Client: What surface does this nanobody cover on its target, a metallophosphoesterase family protein from Solirubrobacterales?

Target: MLVAVCADVHLHVTRLARVAALAREEGAEELWCLGDVVDALLGAPPAVLADAVARATDLCDLVLAGNHELWALQRGLFDAATAAAVQDWSAVEERHGVGLVHGSLDDPYLEFVTTPLQAGRLLRAAPGWLALHGHTHTRRLWAATDTAPHARKLATRGVVRAGEERLLACPGALTGSRPSWLLVDLRERTLEWRPLR

Starting nanobody: QVQLVETGGGLVQAGGSLRLSCATSGFTKLIVASGWYRQAPGKERELVASIGGWSVTDYADSVKGRFTISRDNAKNTISLEMNSLKPDDTAVYYCNIDLGLGPDGLNWGQGTQVTVSS

Consultant: A patch of helices, strands and loops. CDR1 lies against target Q87, D88 and P108, CDR2 against a largely hydrophobic area around L100, and CDR3 against L70. Numbering is sequential along each chain, not by an antibody scheme. All structures and binding changes here are computed predictions, not measurements.

Client: The first step is L30F. Binder L30 only grazes target L70, L73, W89 and Y109.

Consultant: Predicted binding is about the same, so L30 stays. The ring packs against target A65, L70, L73, Q87 and Y109, but binder W54 loses V92, perhaps offsetting that gain.

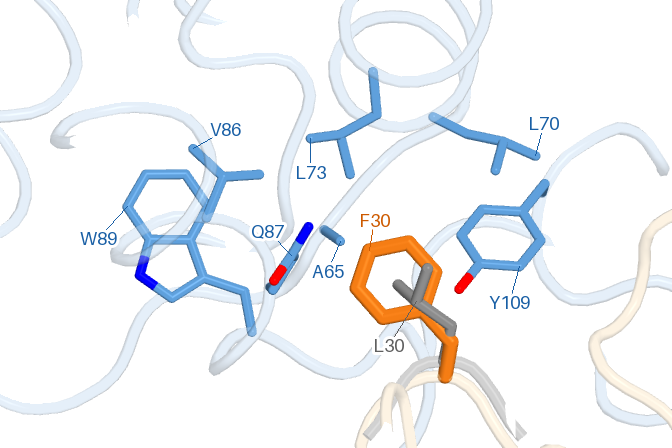
L30F near target L70, L73, Q87 and Y109, with the old side chain gray, the new one orange and target residues blue. These views use one predicted model apiece and draw its polar contacts as dashes; the description keeps to bonds found in a majority of the models.

Client: What about F27S, I31V and L99F? F27 rests on target Q87, I31 has no steady partner, and L99 brushes Y109.

Consultant: This is predicted to bind more tightly and becomes the best design so far. The new residues make only light contacts, but binder K29 gains a salt bridge to target D88 and a backbone hydrogen bond with A91, while L30 settles against Q87. CDR1 may sit better, though no single mutation can be credited.

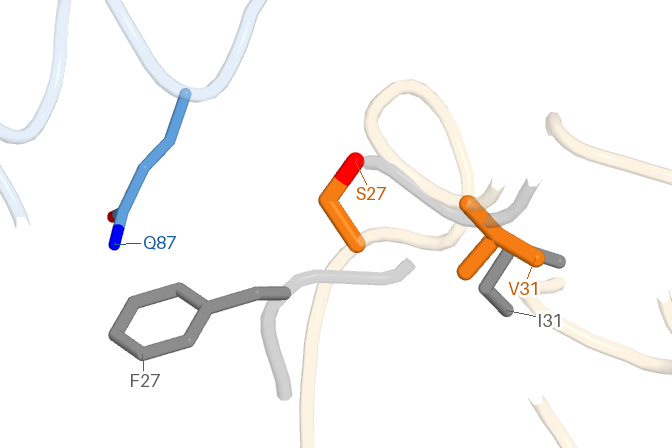
F27S and I31V beside target Q87.

Client: Next is W54Y. Binder W54 packs against target V92, G99, L100, V101, L105, L122, A125, A126, P127 and A131, and hydrogen-bonds to the E93 and L100 backbones.

Consultant: It is predicted to bind more weakly, so W54 stays. Tyrosine loses the E93 bond and the packing on target L100, V101, L122 and A131. Its smaller ring probably underfills the pocket.

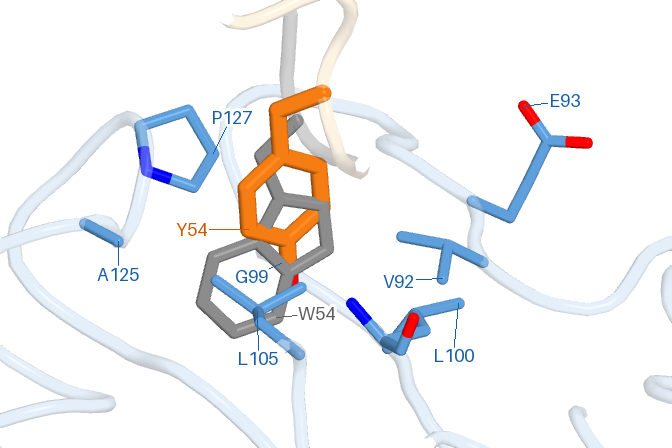
W54Y among target V92, E93, L100 and P127.

Client: And A33R, where the alanine has no steady target contact?

Consultant: The model predicts tighter binding, and R33 is carried forward. It has no steady partner either, so the contacts don't explain the gain.

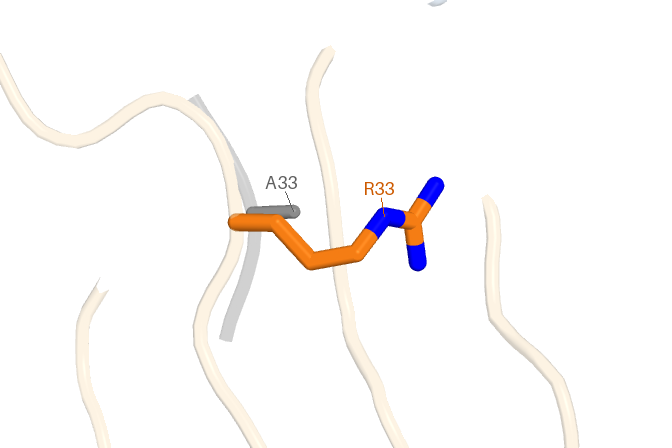
A33R, with no target residue close enough to draw.

Client: Now K29F, V32L and F99G. K29 holds target D88 and A91, V32 packs on P108 and Y109, and F99 grazes L70 and Y109.

Consultant: This is predicted to bind far more weakly and is dropped. The pose shifts: F29 lies on target Q87, L32 keeps only P108, and G99 has no steady contact. Losing the salt bridge probably contributes.

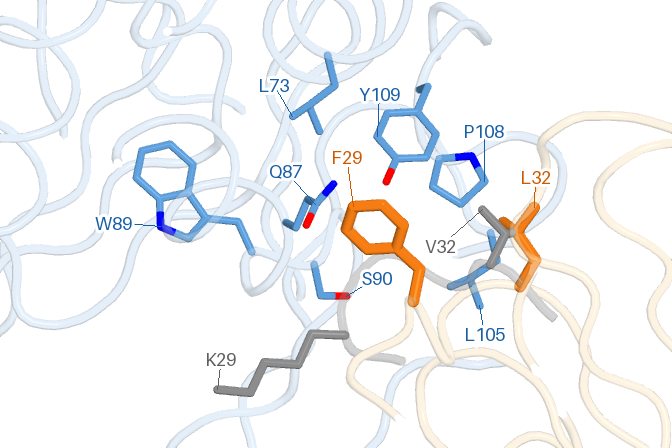
K29F and V32L near target Q87, P108 and Y109.

Client: How about V32I, S55G and L101M? V32 touches target P108 and Y109, S55 has no steady partner, and L101 touches L70 and L110.

Consultant: Together they are predicted to bind more tightly, making a new best design so far. I32 keeps the same partners, G55 has none, and M101 adds target N67, W71 and Y109. Flexible methionine may follow that surface better, but its effect isn't isolated.

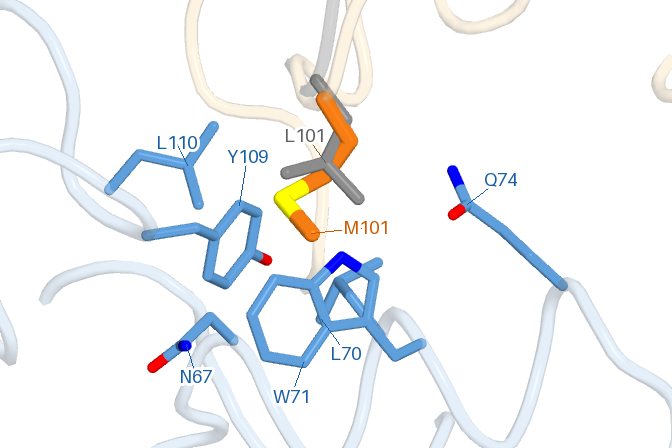
L101M among target N67, L70, W71, Y109 and L110.

Client: Then L30V, G53N and W54L. L30 packs on target Q87 and S90, with a backbone hydrogen bond to Y109. G53 skims V92 and L105, and W54 occupies its pocket.

Consultant: Far weaker binding is predicted, with no reliable placement of the nanobody, so all are discarded. Leucine may be too small for the pocket, though the other mutations could matter too.

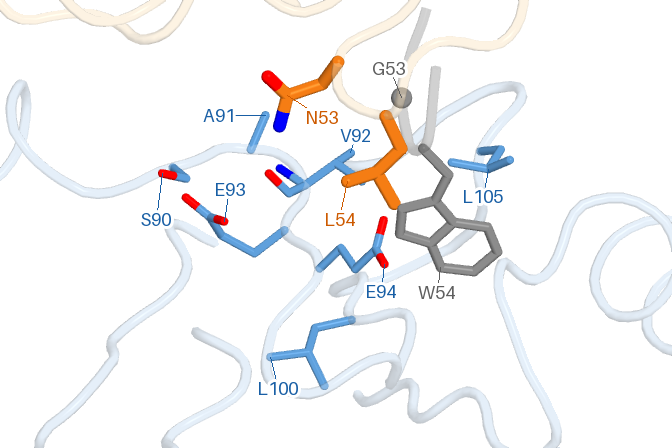
W54L and G53N, laid onto the earlier design's pose, near target V92, E93, L100 and L105.

Client: What of S27F, L30R and W54F? S27 now hydrogen-bonds to the target's Q87 backbone, L30 lies on Q87 and S90, and W54 is in the pocket.

Consultant: The variant is predicted to bind far more weakly and is rejected. Its pose is too uncertain to read contacts from. Phenylalanine lacks both tryptophan's size and its ring NH, but CDR1 changes as well, so the cause is unclear.

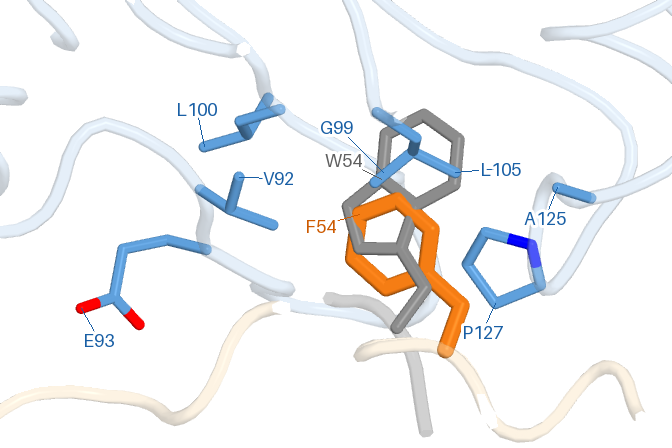
W54F near target V92, E93, L100 and P127.

Client: And G100R? Binder G100 just reaches target Q74.

Consultant: Predicted binding is weaker, so glycine stays. R100 gains a salt bridge to target D107 and a backbone hydrogen bond to Q74, yet binder M101 loses W71 and L30 loses S90. The new pairing may cost more in packing than it returns.

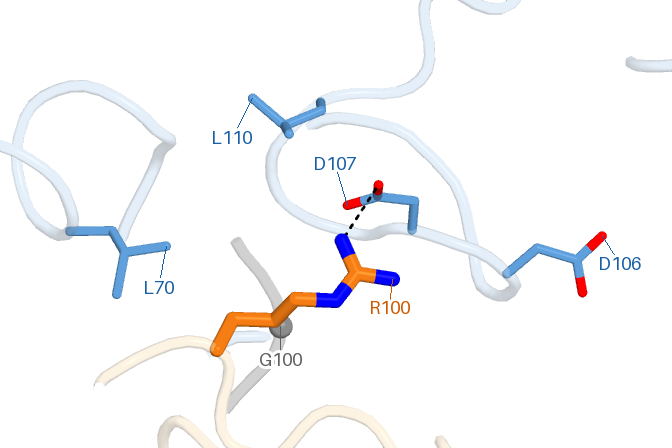
G100R near target L70, D106, D107 and L110.

Client: The next step combines L30G, I32N and G53I. L30 contacts target Q87, S90 and Y109, I32 contacts P108 and Y109, and G53 skims V92 and L105.

Consultant: It is predicted to bind far more weakly and is set aside. No dependable pose emerges. Removing hydrophobic side chains from CDR1 while adding bulk beside W54 could disturb both loops.

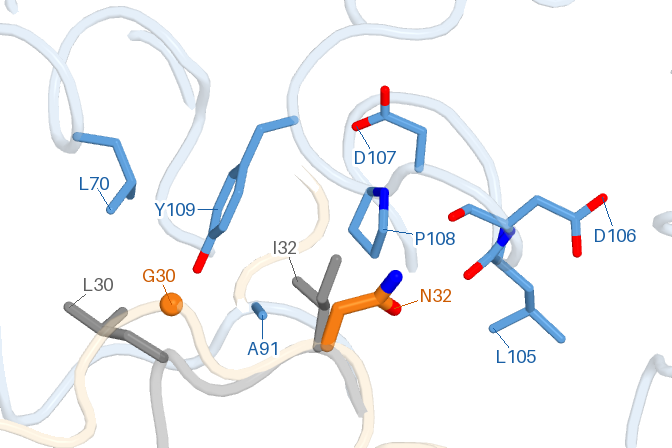
L30G and I32N, laid onto the earlier design's pose, near target L70, P108 and Y109.

Client: What about L30N, G53S and W54I? They replace the leucine on target Q87 and S90, the glycine near V92 and L105, and the pocket tryptophan.

Consultant: The prediction is far weaker binding, again without a trustworthy pose, so none is kept. That fits a need for tryptophan's broad ring, without singling it out.

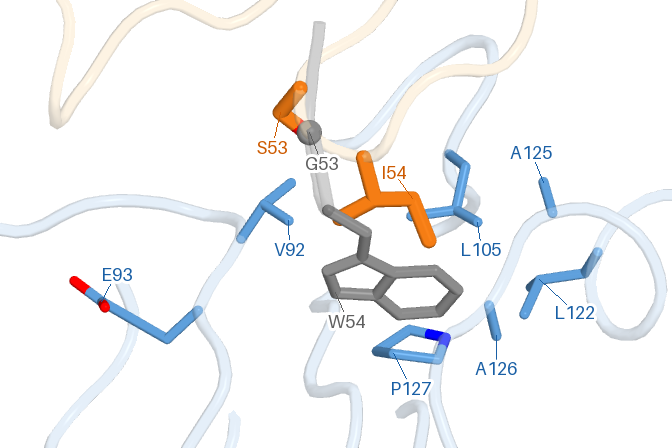
W54I and G53S near target V92, L105, L122 and P127.

Client: Now S27F, I32V and M101L, all returning to starting residues. S27 bonds to target Q87, I32 packs on P108 and Y109, and M101 spans N67, L70, W71, Y109 and L110.

Consultant: These are predicted to bind far more weakly and aren't adopted. V32 keeps its partners, but F27 trades the hydrogen bond for packing, and L101 retains only target L70. Those changes plausibly share the blame.

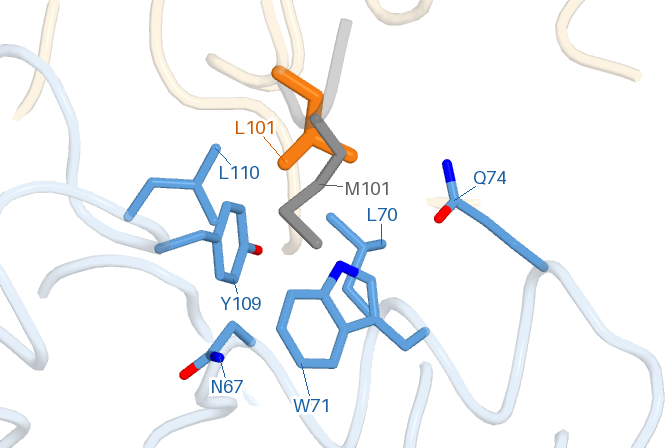
M101L among target N67, L70, W71, Y109 and L110.

Client: And I32Q alone, replacing the isoleucine on target P108 and Y109?

Consultant: Weaker binding is expected, so I32 remains. Glutamine hydrogen-bonds to the target's L105 backbone and packs on D106 and P108, but leaves Y109. A branched hydrophobic side chain seems better suited to the proline and tyrosine rings.

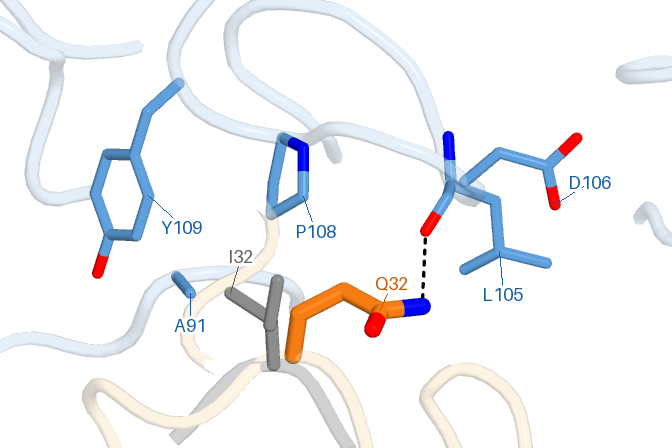
I32Q near target L105, D106, P108 and Y109.

Client: How does K29S fare? K29 has a salt bridge, packing and a hydrogen bond with target D88, plus a backbone bond with A91.

Consultant: It is predicted to bind more weakly, and lysine stays. Serine keeps the A91 bond and finds the target's Q87 and W89 backbones, but loses D88. The charge pair and lysine's long reach appear to be worth more.

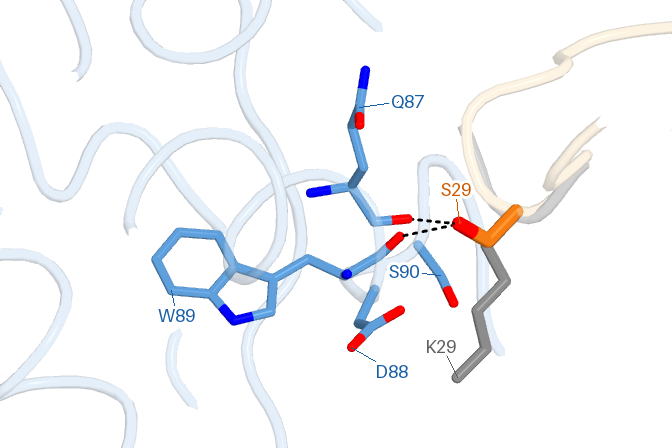
K29S near target Q87, D88, W89 and S90.

Client: And S27A, at the serine bonded to the target's Q87 backbone?

Consultant: The model has it binding more weakly, so S27 is retained. Alanine has no steady contact, binder L30 loses target S90, and M101 loses W71 and Y109. The hydroxyl may help seat the wider interface.

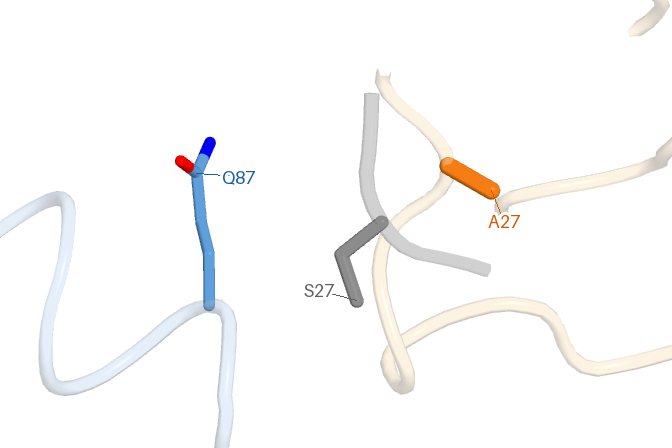
S27A beside target Q87.

Client: Then K29R, L30Q and V31P. K29 holds target D88 and A91, L30 contacts Q87, S90 and Y109, and V31 brushes A91.

Consultant: This is predicted to bind far more weakly and is abandoned. R29 keeps the charge but lies on target Q87 with no salt bridge, Q30 makes only glancing contacts, and P31 has no steady partner. Binder I32, W54 and M101 also lose packing, perhaps because CDR1 is reshaped.

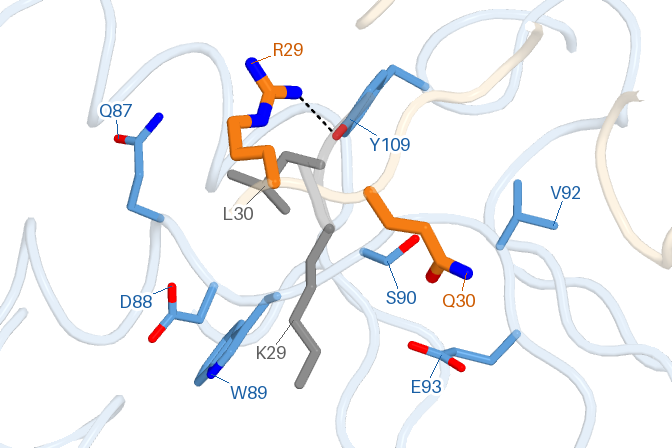
K29R and L30Q near target Q87, D88, S90 and Y109.

Client: What about S27N, L30Y and V56I? S27 bonds to target Q87, L30 contacts Q87, S90 and Y109, and V56 grazes L105 and A125.

Consultant: Predicted binding is far weaker, so they are left out. Y30 bonds to the target's Q87 backbone, I56 packs on L105, R121 and A125, and binder D58 pairs with R121. However, N27 has no steady contact, K29 loses its A91 bond, and binder R33 nears the like-charged R121. Those costs may outweigh the gains.

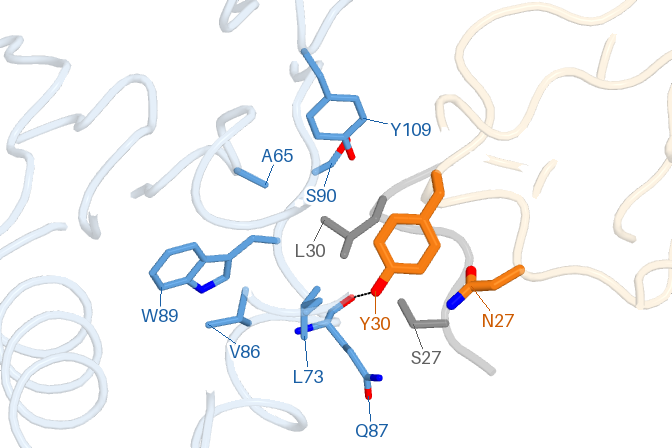
L30Y and S27N near target L73, Q87, W89 and Y109.

Client: Which design is best overall?

Consultant: The one carrying F27S, I31V, V32I, A33R, S55G, L99F and L101M. It is predicted to bind far more tightly than the start, with a confidently modelled interface.

Final nanobody: QVQLVETGGGLVQAGGSLRLSCATSGSTKLVIRSGWYRQAPGKERELVASIGGWGVTDYADSVKGRFTISRDNAKNTISLEMNSLKPDDTAVYYCNIDFGMGPDGLNWGQGTQVTVSS

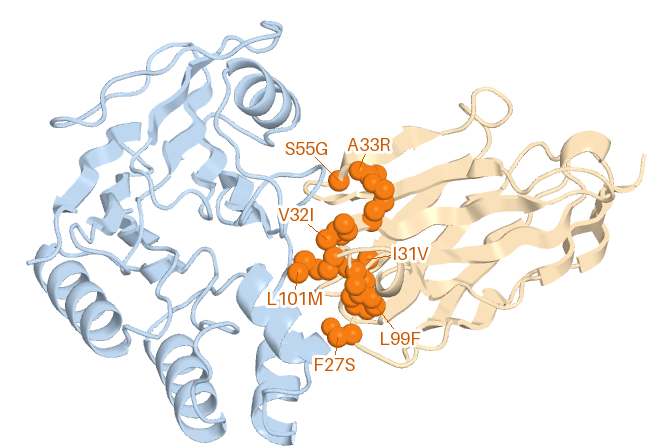
The final complex, with the target pale blue, the binder pale orange and side chains that differ from the start as orange spheres.

Client: So what does this target want from a binder?

Consultant: The predictions favor tryptophan at binder position 54, filling the hydrophobic pocket and bonding to the target's E93 and L100 backbones. In CDR1 they favor a small hydroxyl at 27 for target Q87, lysine at 29 for D88, and hydrophobic residues at 30 and 32, beside Q87 and on P108 and Y109 respectively. Phenylalanine was tolerated at 30 in the starting design. Methionine at 101 appears to suit the patch around target L70 and W71, though it never changes alone, and arginine at 33 helps for unclear reasons.

They argue against smaller residues at 54, losing the serine at 27 or lysine at 29, glutamine at 32 and arginine at 100. Here a new hydrogen bond or salt bridge tends not to pay when it displaces existing packing.